# Side-chain replacements in an antibody Fv against a Chlamydiota receiver domain protein

The target was the cyclic-phosphate processing Receiver domain-containing protein from a Chlamydiota bacterium.

Target sequence: MRVLFLDDSTERIERAYEHFDNDDLVVAVSAPSAINELSKGAFDLVMLDHDLGGETWVESDREDCGMEVVRWIVRNLPKIGRVVVHSWNTVAAPVMVEELMKAGYDARYEFFNG

Starting Fv, with VH and VL each numbered sequentially: VH: EVQLQESGAELMKPGASVKISCKATGYTFTEAVMEWIKQRPGHSLEWIGEIIPNAGYTYYNEKVKGKVTFTADASSNTAYMQLSSLTSEDSAVYYCARINRDDEYWGQGTTLTVSS VL: DIELTQSPATLSVTPGDSVSLSCRASQSVYRELHWYQQKSHESPRLLIKYAKKLESGIPSRFSGSGSGTDFTLSINSVETEDFGVYFCQQIVDQPYTFGGGTKLDIK

Modelled complex:
Amino acid sequence: MRVLFLDDSTERIERAYEHFDNDDLVVAVSAPSAINELSKGAFDLVMLDHDLGGETWVESDREDCGMEVVRWIVRNLPKIGRVVVHSWNTVAAPVMVEELMKAGYDARYEFFNG
Amino acid sequence: EVQLQESGAELMKPGASVKISCKATGYTFTEAVMEWIKQRPGHSLEWIGEIIPNAGYTYYNEKVKGKVTFTADASSNTAYMQLSSLTSEDSAVYYCARINRDDEYWGQGTTLTVSS
Amino acid sequence: DIELTQSPATLSVTPGDSVSLSCRASQSVYRELHWYQQKSHESPRLLIKYAKKLESGIPSRFSGSGSGTDFTLSINSVETEDFGVYFCQQIVDQPYTFGGGTKLDIK
């Protein structure tokens, strides 16, 4: 599979490399970098965090958060097989999933344990 | 065949503005990210930013905020970079590039010289 | 911004030598690092994507290794067409910064 993993946690990213060791894993640590990767080709799986930039809780209207990637996805409809929101932000994650599902994506909320 | 053709060399005075073009052929221009890269003589490459024409999306290196504006014209398959308030620090070769998962293409470079 | 430091700045070799070029990042870029070649008066050319993935059409004498902060481009048995400047670029976080380059010169 080709996988985009959006997260800024070194520990989760290293576990993602272990979990996806037989896949084509692409990592982004910010919303603009994830958007750049989404514009370069299709993904089978996109895994999104919400709170980026090293912050524990980030307002969803900020430009550098997972919700900004969701807004971009909903507007531009890139080719994605499945989206998993893996954020511990239990307020933002259900909203991200709902907006993706409204746009026609297979999306779900799951914590990433590796 | 994909090709990126940039506009010709520019000789400009300080304080002026210039618009560099990058004409794309051989692919769907509006769906791909176009990146802009600066190279001053004897220096490394410097990422300026990007445009995704179909999305109306631009992202700029903070160092060029307020100096650089990206635009695109889908009808002519042409991306543009405008530089304003030119100084000698803007003297460089400017590349447009399309870097996708499966391919990479660069313009030939546009040399900008800013001197009084 | 993430800084990339390339060493050495210049490397003089004879065709047939094998060489290694270093790129170090100021913070982890995981495997999100590209290598480029630039010959005199030419646009850059992508050699290696994502630290290790050889780009289509690039000779197999080129290889990349490393992850995190320490990366290496290796050229096994340098050929005359390989002389030029080599740049690393991180693509984990914008702005997508480049290293200062390593010039590969004929001895």
């Amino acid at each position: 599979m080709r996988v985009l993993f959006l997260d800024d946690s070194t520990e989760r990213i290293e576990r993602a490399y272990e979990h996806f060791d037989n896949d084509d894993l692409v990592v982004a640590v910010s919303a603009p970098s994830a958007i750049n990767e989404l514009s370069k080709g299709a993904f089978d799986l996109v895994m999104l965090d919400h709170d980026l930039g090293g912050e524990t809780w980030v307002e969803s209207d900020r430009e550098d958060c997972g919700m900004e990637v969701v807004r971009w996805i909903v507007r531009n409809l890139p080719k994605i097989g499945r989206v998993v929101v893996h954020s511990w932000n239990t307020v933002a994650a259900p909203v991200m999933v709902e907006e993706l599902m409204k746009a026609g994506y297979d999306a779900r909320y799951e914590f990433f344990n590796g | 065949e994909v090709q990126l053709q940039e506009s010709g060399a520019e000789l400009m005075k300080p304080g002026a503005s210039v618009k560099i073009s990058c004409k794309a052929t051989g692919y769907t221009f509006t769906e791909a990210v176009m990146e802009w890269i600066k190279q001053r003589p004897g220096h490394s490459l410097e990422w300026i930013g990007e445009i995704i024409p179909n999305a109306g999306y631009t992202y700029y290196n903070e160092k060029v905020k307020g100096k650089v504006t990206f635009t695109a014209d889908a009808s002519s398959n042409t991306a543009y970079m405008q530089l304003s308030s030119l100084t000698s620090e803007d003297s460089a070769v400017y590349y447009c590039a399309r870097i996708n998962r499966d391919d990479e293409y660069w313009g030939q470079g546009t040399t900008l010289t800013v001197s009084s | 911004d993430i800084e990339l430091t390339q060493s050495p700045a210049t490397l003089s070799v004879t065709p047939g030598d094998s060489v290694s070029l270093s790129c170090r990042a100021s913070q982890s870029v995981y495997r999100e690092l590209h290598w480029y070649q630039q010959k005199s008066h030419e646009s850059p050319r992508l050699l290696i994507k994502y630290a290790k993935k050889l780009e289509s059409g690039i000779p197999s004498r080129f290889s990349g290794s490393g992850s995190g902060t320490d990366f290496t481009l290796s050229i096994n048995s340098v050929e005359t067409e390989d002389f030029g400047v080599y740049f690393c670029q991180q693509i984990v976080d914008q702005p997508y910064t480049f290293g200062g380059g390593t010039k590969l010169d004929i001895k």

All structures and effects on binding described here were predicted by computation, and none was measured at the bench.

## Candidate 1: VH Y57→L and VL R31→L

Predicted affinity fell when VH Y57→L and VL R31→L were made in the starting Fv, which served as the template. In CDR-H2, the tyrosine had rested against target I35, whereas leucine met target W72. In CDR-L1, the arginine had lain against target Y17 and hydrogen-bonded to it through the backbone, but leucine only grazed that ring.

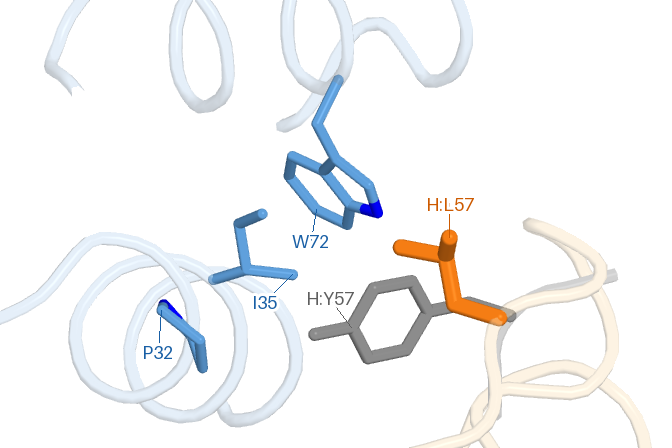
VH Y57→L beside target P32, I35 and W72, with the old side chain gray, the new one orange and target residues blue. Only one of the repeated predictions is pictured each time, with dashes for its possible hydrogen bonds; only those that persist from model to model count as bonds in the text.

## Candidate 2: VH R101→W and VL V92→I

VH R101→W with VL V92→I left predicted affinity about level, and the template stayed. Tryptophan removed a positive charge near target R2 and spread over target V26, K40, G41 and F43, but gave up a hydrogen bond to the target A42 backbone. Isoleucine added contact with target V27 while losing a backbone hydrogen bond to target V29. Extra packing may have balanced the lost bonds.

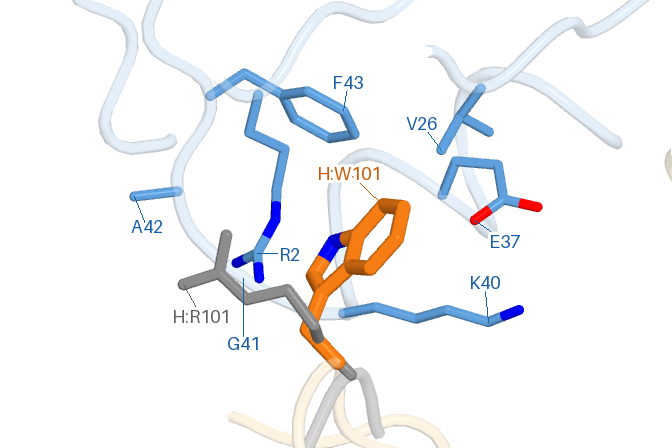
VH R101→W among target R2, V26, K40, A42 and F43.

## Candidate 3: VH Y59→G and VL Y30→P

Together, VH Y59→G and VL Y30→P were predicted to weaken binding greatly. Glycine had no side chain to cover target P32. Proline still met target I13 and Y17, but lost the tyrosine's packing and hydrogen bond at target T10. Both replacements may also have disturbed their loops, since neighboring VH Y57 left target I35 and VL E32 lost its bond to target Y17.

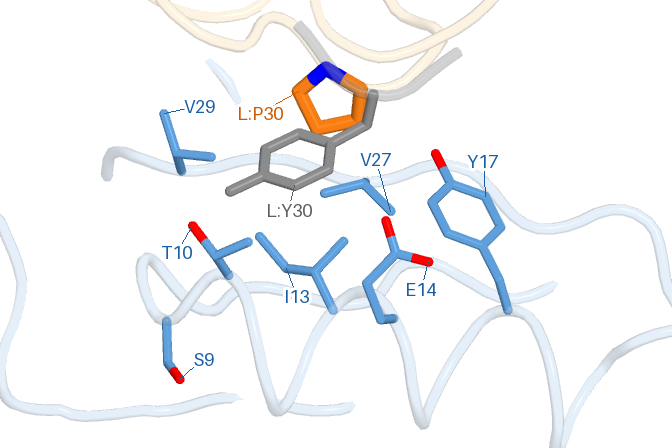
VL Y30→P beside target T10, I13 and Y17.

## Candidate 4: VL E32→L and VL V92→W

The candidate carrying VL E32→L and VL V92→W was a much poorer predicted binder. The glutamate had hydrogen-bonded to target Y17 and the V27 backbone, while the valine lay against target V29. The new complex could not be placed reliably, so lost polar bonds and crowding by tryptophan were only plausible explanations.

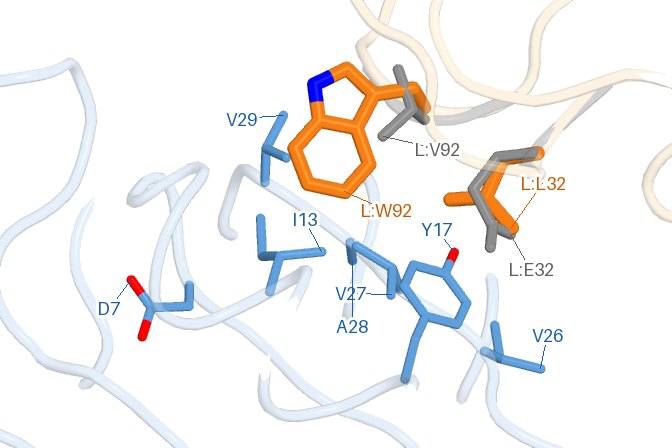
VL V92→W and VL E32→L, laid onto the template's pose, near target Y17, V27 and V29.

## Candidate 5: VH V33→S and VL Y50→I

VH V33→S and VL Y50→I were expected to reduce affinity. Serine lost the valine's contact with target K40. In CDR-L2, the tyrosine had covered target V26 and hydrogen-bonded to target E37; isoleucine, which has no polar group, met target Y17 instead. Hydrogen bonds to target T10, V27 and N36 also disappeared elsewhere, suggesting a shifted fit.

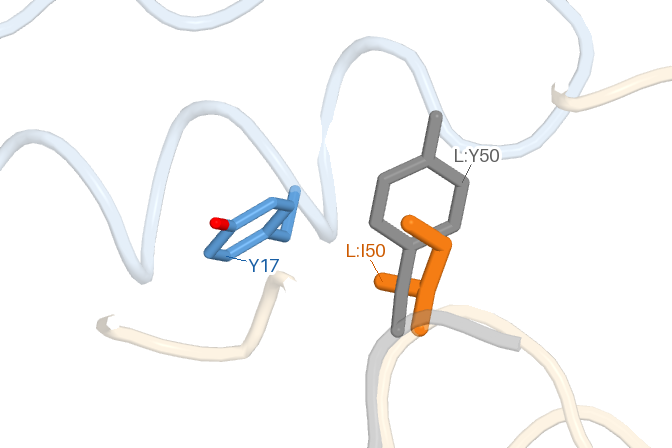
VL Y50→I beside target Y17, with the template laid onto the new pose.

## Candidate 6: VH Y57→V and VL Y96→P

With VH Y57→V and VL Y96→P, predicted affinity fell. Valine lost the tyrosine's contact with target I35 and only brushed target W72. Proline abandoned target N36, which VL Y96 had both leaned on and hydrogen-bonded to. The smaller residues apparently lacked the reach of the rings.

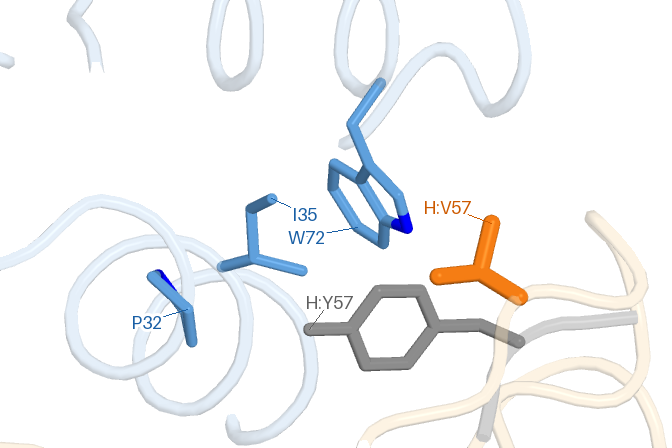
VH Y57→V near target P32, I35 and W72.

## Candidate 7: VH Y57→L and VH R101→G

Pairing VH Y57→L with VH R101→G was predicted to weaken binding sharply, and no dependable binding arrangement emerged. The tyrosine had contacted target I35, and the arginine had tied CDR-H3 to the target backbone at K40 and A42. The same leucine accompanied a smaller loss in candidate 1, casting suspicion on glycine without isolating its effect.

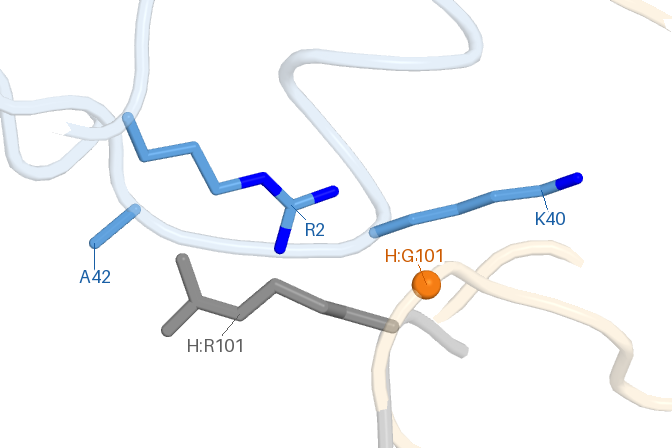
VH R101→G with target R2, K40 and A42.

## Candidate 8: VL Y30→F and VL I91→T

VL Y30→F with VL I91→T gave a poorer predicted binder. Phenylalanine stayed against target T10, I13 and Y17 and added V27, but lacked the hydroxyl that had bonded to T10. VL position 91 only skimmed the target with either side chain. Hydrogen bonds to target Y17, S33 and N36 were lost elsewhere, so the cost may have been partly indirect.

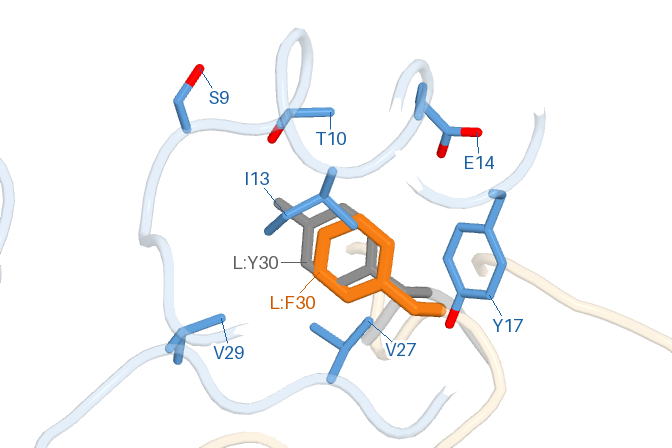
VL Y30→F among target T10, I13, Y17 and V27.

## Candidate 9: VL D93→S and VL Q94→Y

Predicted affinity fell steeply with VL D93→S and VL Q94→Y. In CDR-L3, the aspartate had touched target V29 and hydrogen-bonded to S30, while the glutamine lay on target P32 and bonded to S33 through its backbone. The new pose was too uncertain to show which replacement did the damage.

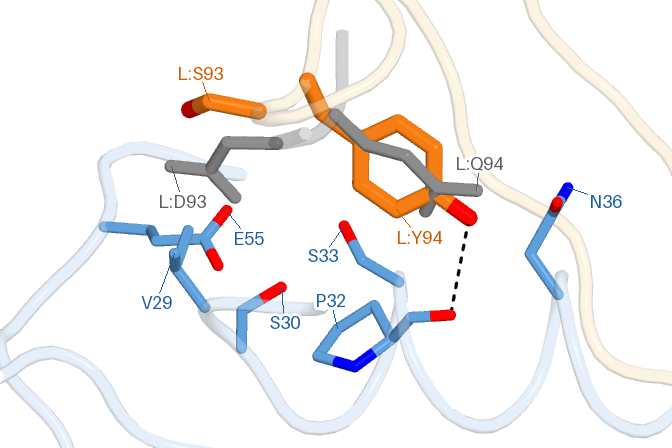
VL Q94→Y and VL D93→S near target V29, S30, P32 and S33.

## Candidate 10: VL R31→D and VL Y50→I

Combining VL R31→D and VL Y50→I was expected to reduce affinity. Aspartate stayed against target Y17, though without the backbone hydrogen bond. Isoleucine made no lasting contact, giving up target V26 and E37. As in candidate 5, this suggested that a short aliphatic side chain suited VL position 50 poorly.

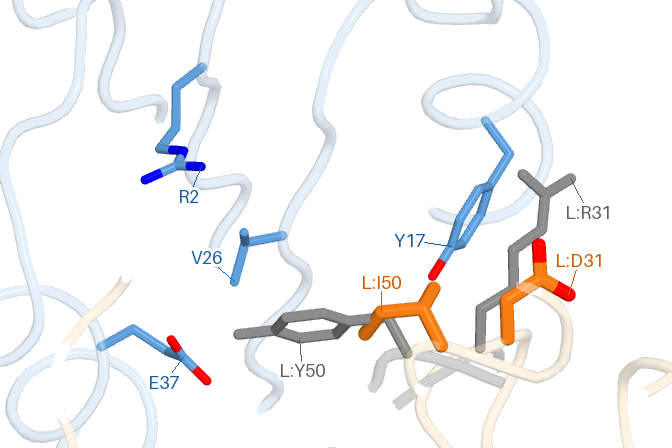
VL R31→D and VL Y50→I with target R2, Y17, V26 and E37.

## Candidate 11: VH Y57→M and VL R31→M

VH Y57→M and VL R31→M produced a far poorer predicted binder. VH M57 traded target I35 for W72, while VL M31 preserved both interactions with target Y17. Those local changes hardly explained so large a drop, although other binder residues lost packing against target T10, P32 and S39.

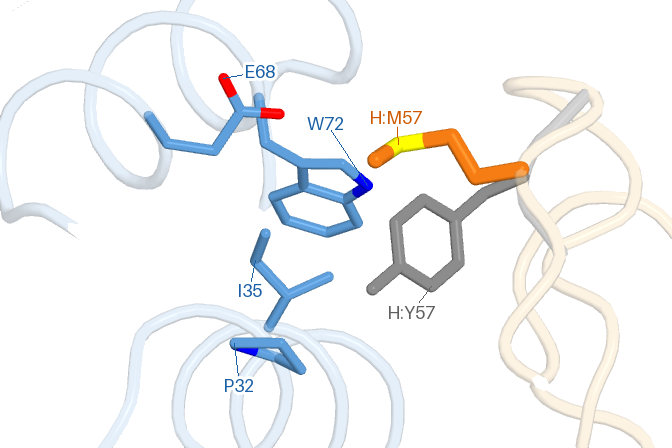
VH Y57→M near target P32, I35, E68 and W72.

## Candidate 12: VL Y30→L and VL D93→V

The replacements VL Y30→L and VL D93→V were predicted to weaken binding severely. They removed the ring lying along the target helix at T10, I13 and Y17, and the carboxylate bonded to target S30. Aliphatic side chains could supply neither feature, but no trustworthy pose was available to test that explanation.

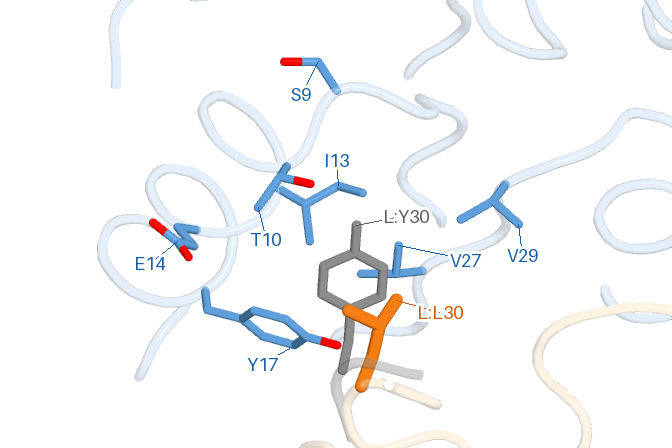
VL Y30→L beside target T10, I13 and Y17.

## Candidate 13: VH I52→V and VH I99→W

After VH I52→V and VH I99→W, predicted affinity fell a long way. Valine contacted target W72 in place of S39. Tryptophan pressed against target K40, which the isoleucine had scarcely reached. CDR-L3 hydrogen bonds to target S33 and N36 also rearranged, so the added bulk may have unsettled the fit, though the contacts gave no clear cause.

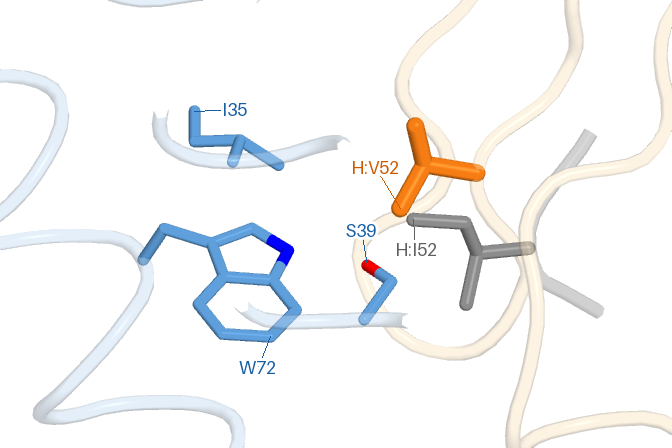
VH I52→V near target I35, S39 and W72.

## Candidate 14: VH R101→D and VL Y30→W

VH R101→D with VL Y30→W was expected to reduce affinity greatly. Aspartate turned the like-charge pairing with target R2 into a salt bridge, but lost the bond to the target A42 backbone. Tryptophan hydrogen-bonded to target E14 instead of T10. Meanwhile, VL K53 approached the similarly charged target R2, and VL R31 lost its bond to target Y17. These costs may have outweighed the salt bridge.

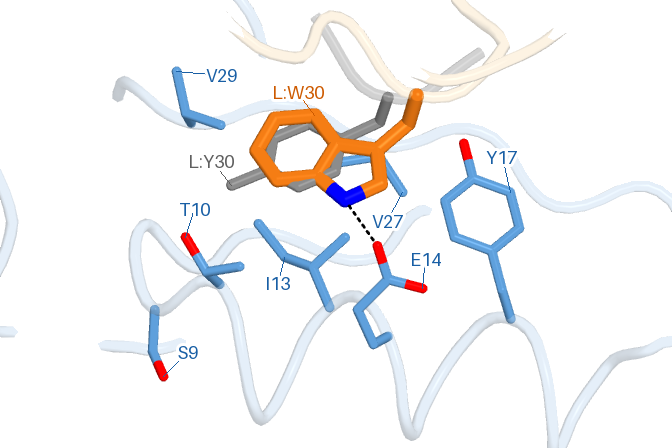
VL Y30→W among target T10, I13, E14, Y17 and V29.

## Candidate 15: VH A32→S and VL Q94→P

Predicted affinity rose with VH A32→S and VL Q94→P, and this candidate became the template. Serine lightly touched target S39, where alanine had made no stable contact, and VH N100 settled against target K40. Proline kept the contact with target P32 and may have stiffened CDR-L3 in a suitable shape, although neither replacement was tested alone. The gain came despite losing hydrogen bonds from the VL Q94 backbone to target S33 and from VL Y96 to target N36, so neither appeared essential.

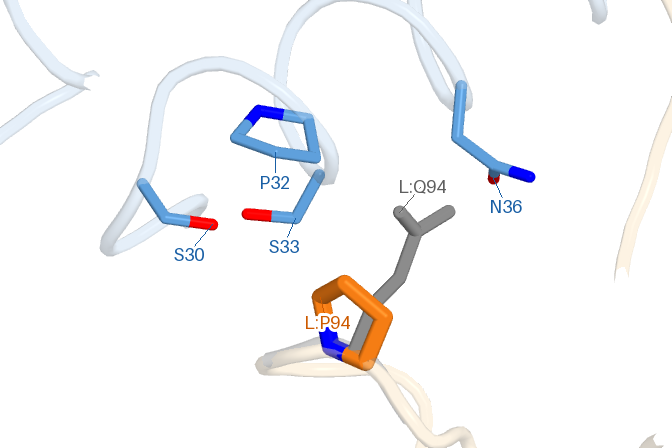
VL Q94→P beside target S30, P32, S33 and N36.

## Candidate 16: VH A55→S and VL E32→Q

On the new template, VH A55→S and VL E32→Q made little difference to predicted affinity and were not kept. Serine exchanged packing on target W72 for a hydrogen bond to target N76. Glutamine preserved the interactions with target V27 while removing a negative charge near target E37. The loss of a bond between VH E35 and target N36 may have offset any benefit.

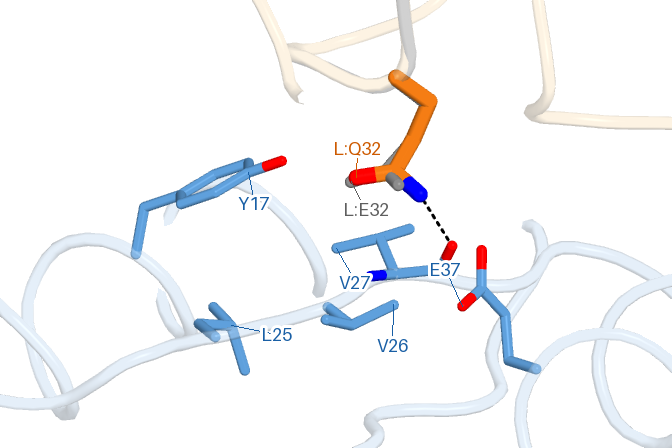
VL E32→Q near target Y17, V27 and E37.

## Candidate 17: VH N100→T and VL Y30→F

Predicted binding was essentially unchanged by VH N100→T and VL Y30→F, so the template stood. Threonine loosened the contact with target K40. Phenylalanine lost the hydrogen bond to target T10 but still covered target T10, I13, Y17 and V29. The ring thus seemed to matter more than its hydroxyl, and the loss in candidate 8 may have reflected VL I91→T or the different template.

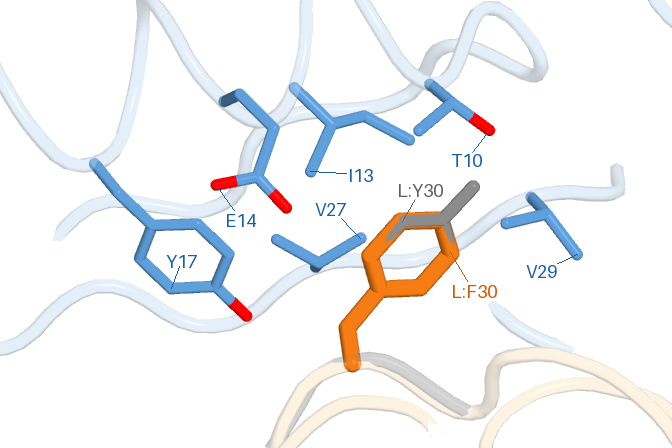
VL Y30→F among target T10, I13, Y17 and V29.

## Candidate 18: VH R101→Q and VL Y50→R

VH R101→Q and VL Y50→R were predicted to strengthen binding, and both were kept. In this template, VH R101 had formed a salt bridge with target E37 while sitting near the positive target R2. Neutral glutamine hydrogen-bonded to that R2 and retained the bond to the target A42 backbone. VL R50 took over the E37 salt bridge and still covered target V26, though it too lay near R2. The pair may have worked by moving the positive charge to a better position.

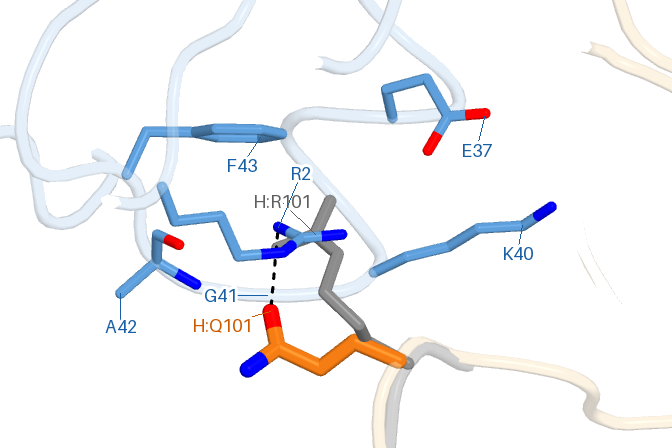
VH R101→Q among target R2, E37, G41 and A42.

## The Fv with VH A32→S, VH R101→Q, VL Y50→R and VL Q94→P

Candidate 18 was the best design overall and a better predicted binder than the starting Fv, with a confidently modelled interface.

Final sequence: VH: EVQLQESGAELMKPGASVKISCKATGYTFTESVMEWIKQRPGHSLEWIGEIIPNAGYTYYNEKVKGKVTFTADASSNTAYMQLSSLTSEDSAVYYCARINQDDEYWGQGTTLTVSS VL: DIELTQSPATLSVTPGDSVSLSCRASQSVYRELHWYQQKSHESPRLLIKRAKKLESGIPSRFSGSGSGTDFTLSINSVETEDFGVYFCQQIVDPPYTFGGGTKLDIK

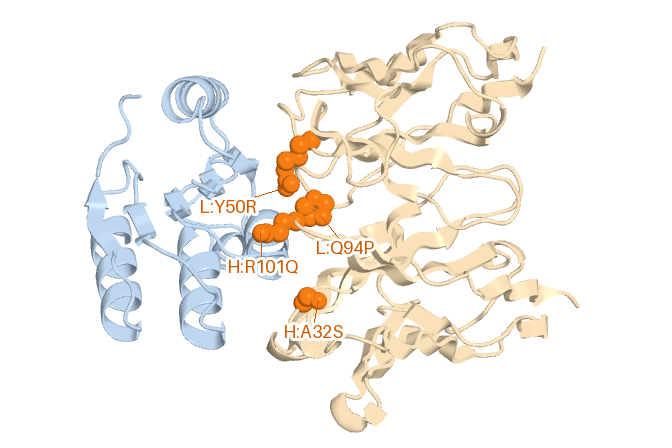
The whole final complex, with the target pale blue, the binder pale orange and side chains that differ from the start as orange spheres.

## What the predictions favored

Because replacements came in pairs, preferences at single positions remained inferences. In VL, the predictions favored tyrosine or phenylalanine at position 30 against target T10, I13 and Y17, and a long hydrogen-bond donor at position 50 covering target V26 and reaching E37. The best combination placed arginine there and glutamine at VH position 101, beside target R2. Along target V29 to N36, the preferred CDR-L3 carried VL V92, D93, P94 and Y96, with the proline introduced alongside VH S32.

In VH, the favored design retained aromatic Y57 and Y59 over target I35 and P32, and I52 against target S39. VH V33 and acidic E35 held target K40, while VH E50 bonded to target N36; neither glutamate was varied.

The predictions argued against swapping interface tyrosines for aliphatic residues, proline or glycine. They also disfavored pairs containing glycine or aspartate at VH position 101, or tryptophan at VH position 99 or VL positions 30 and 92. A new salt bridge or extra packing was not enough by itself, and the predicted gains came with most of the existing packing preserved.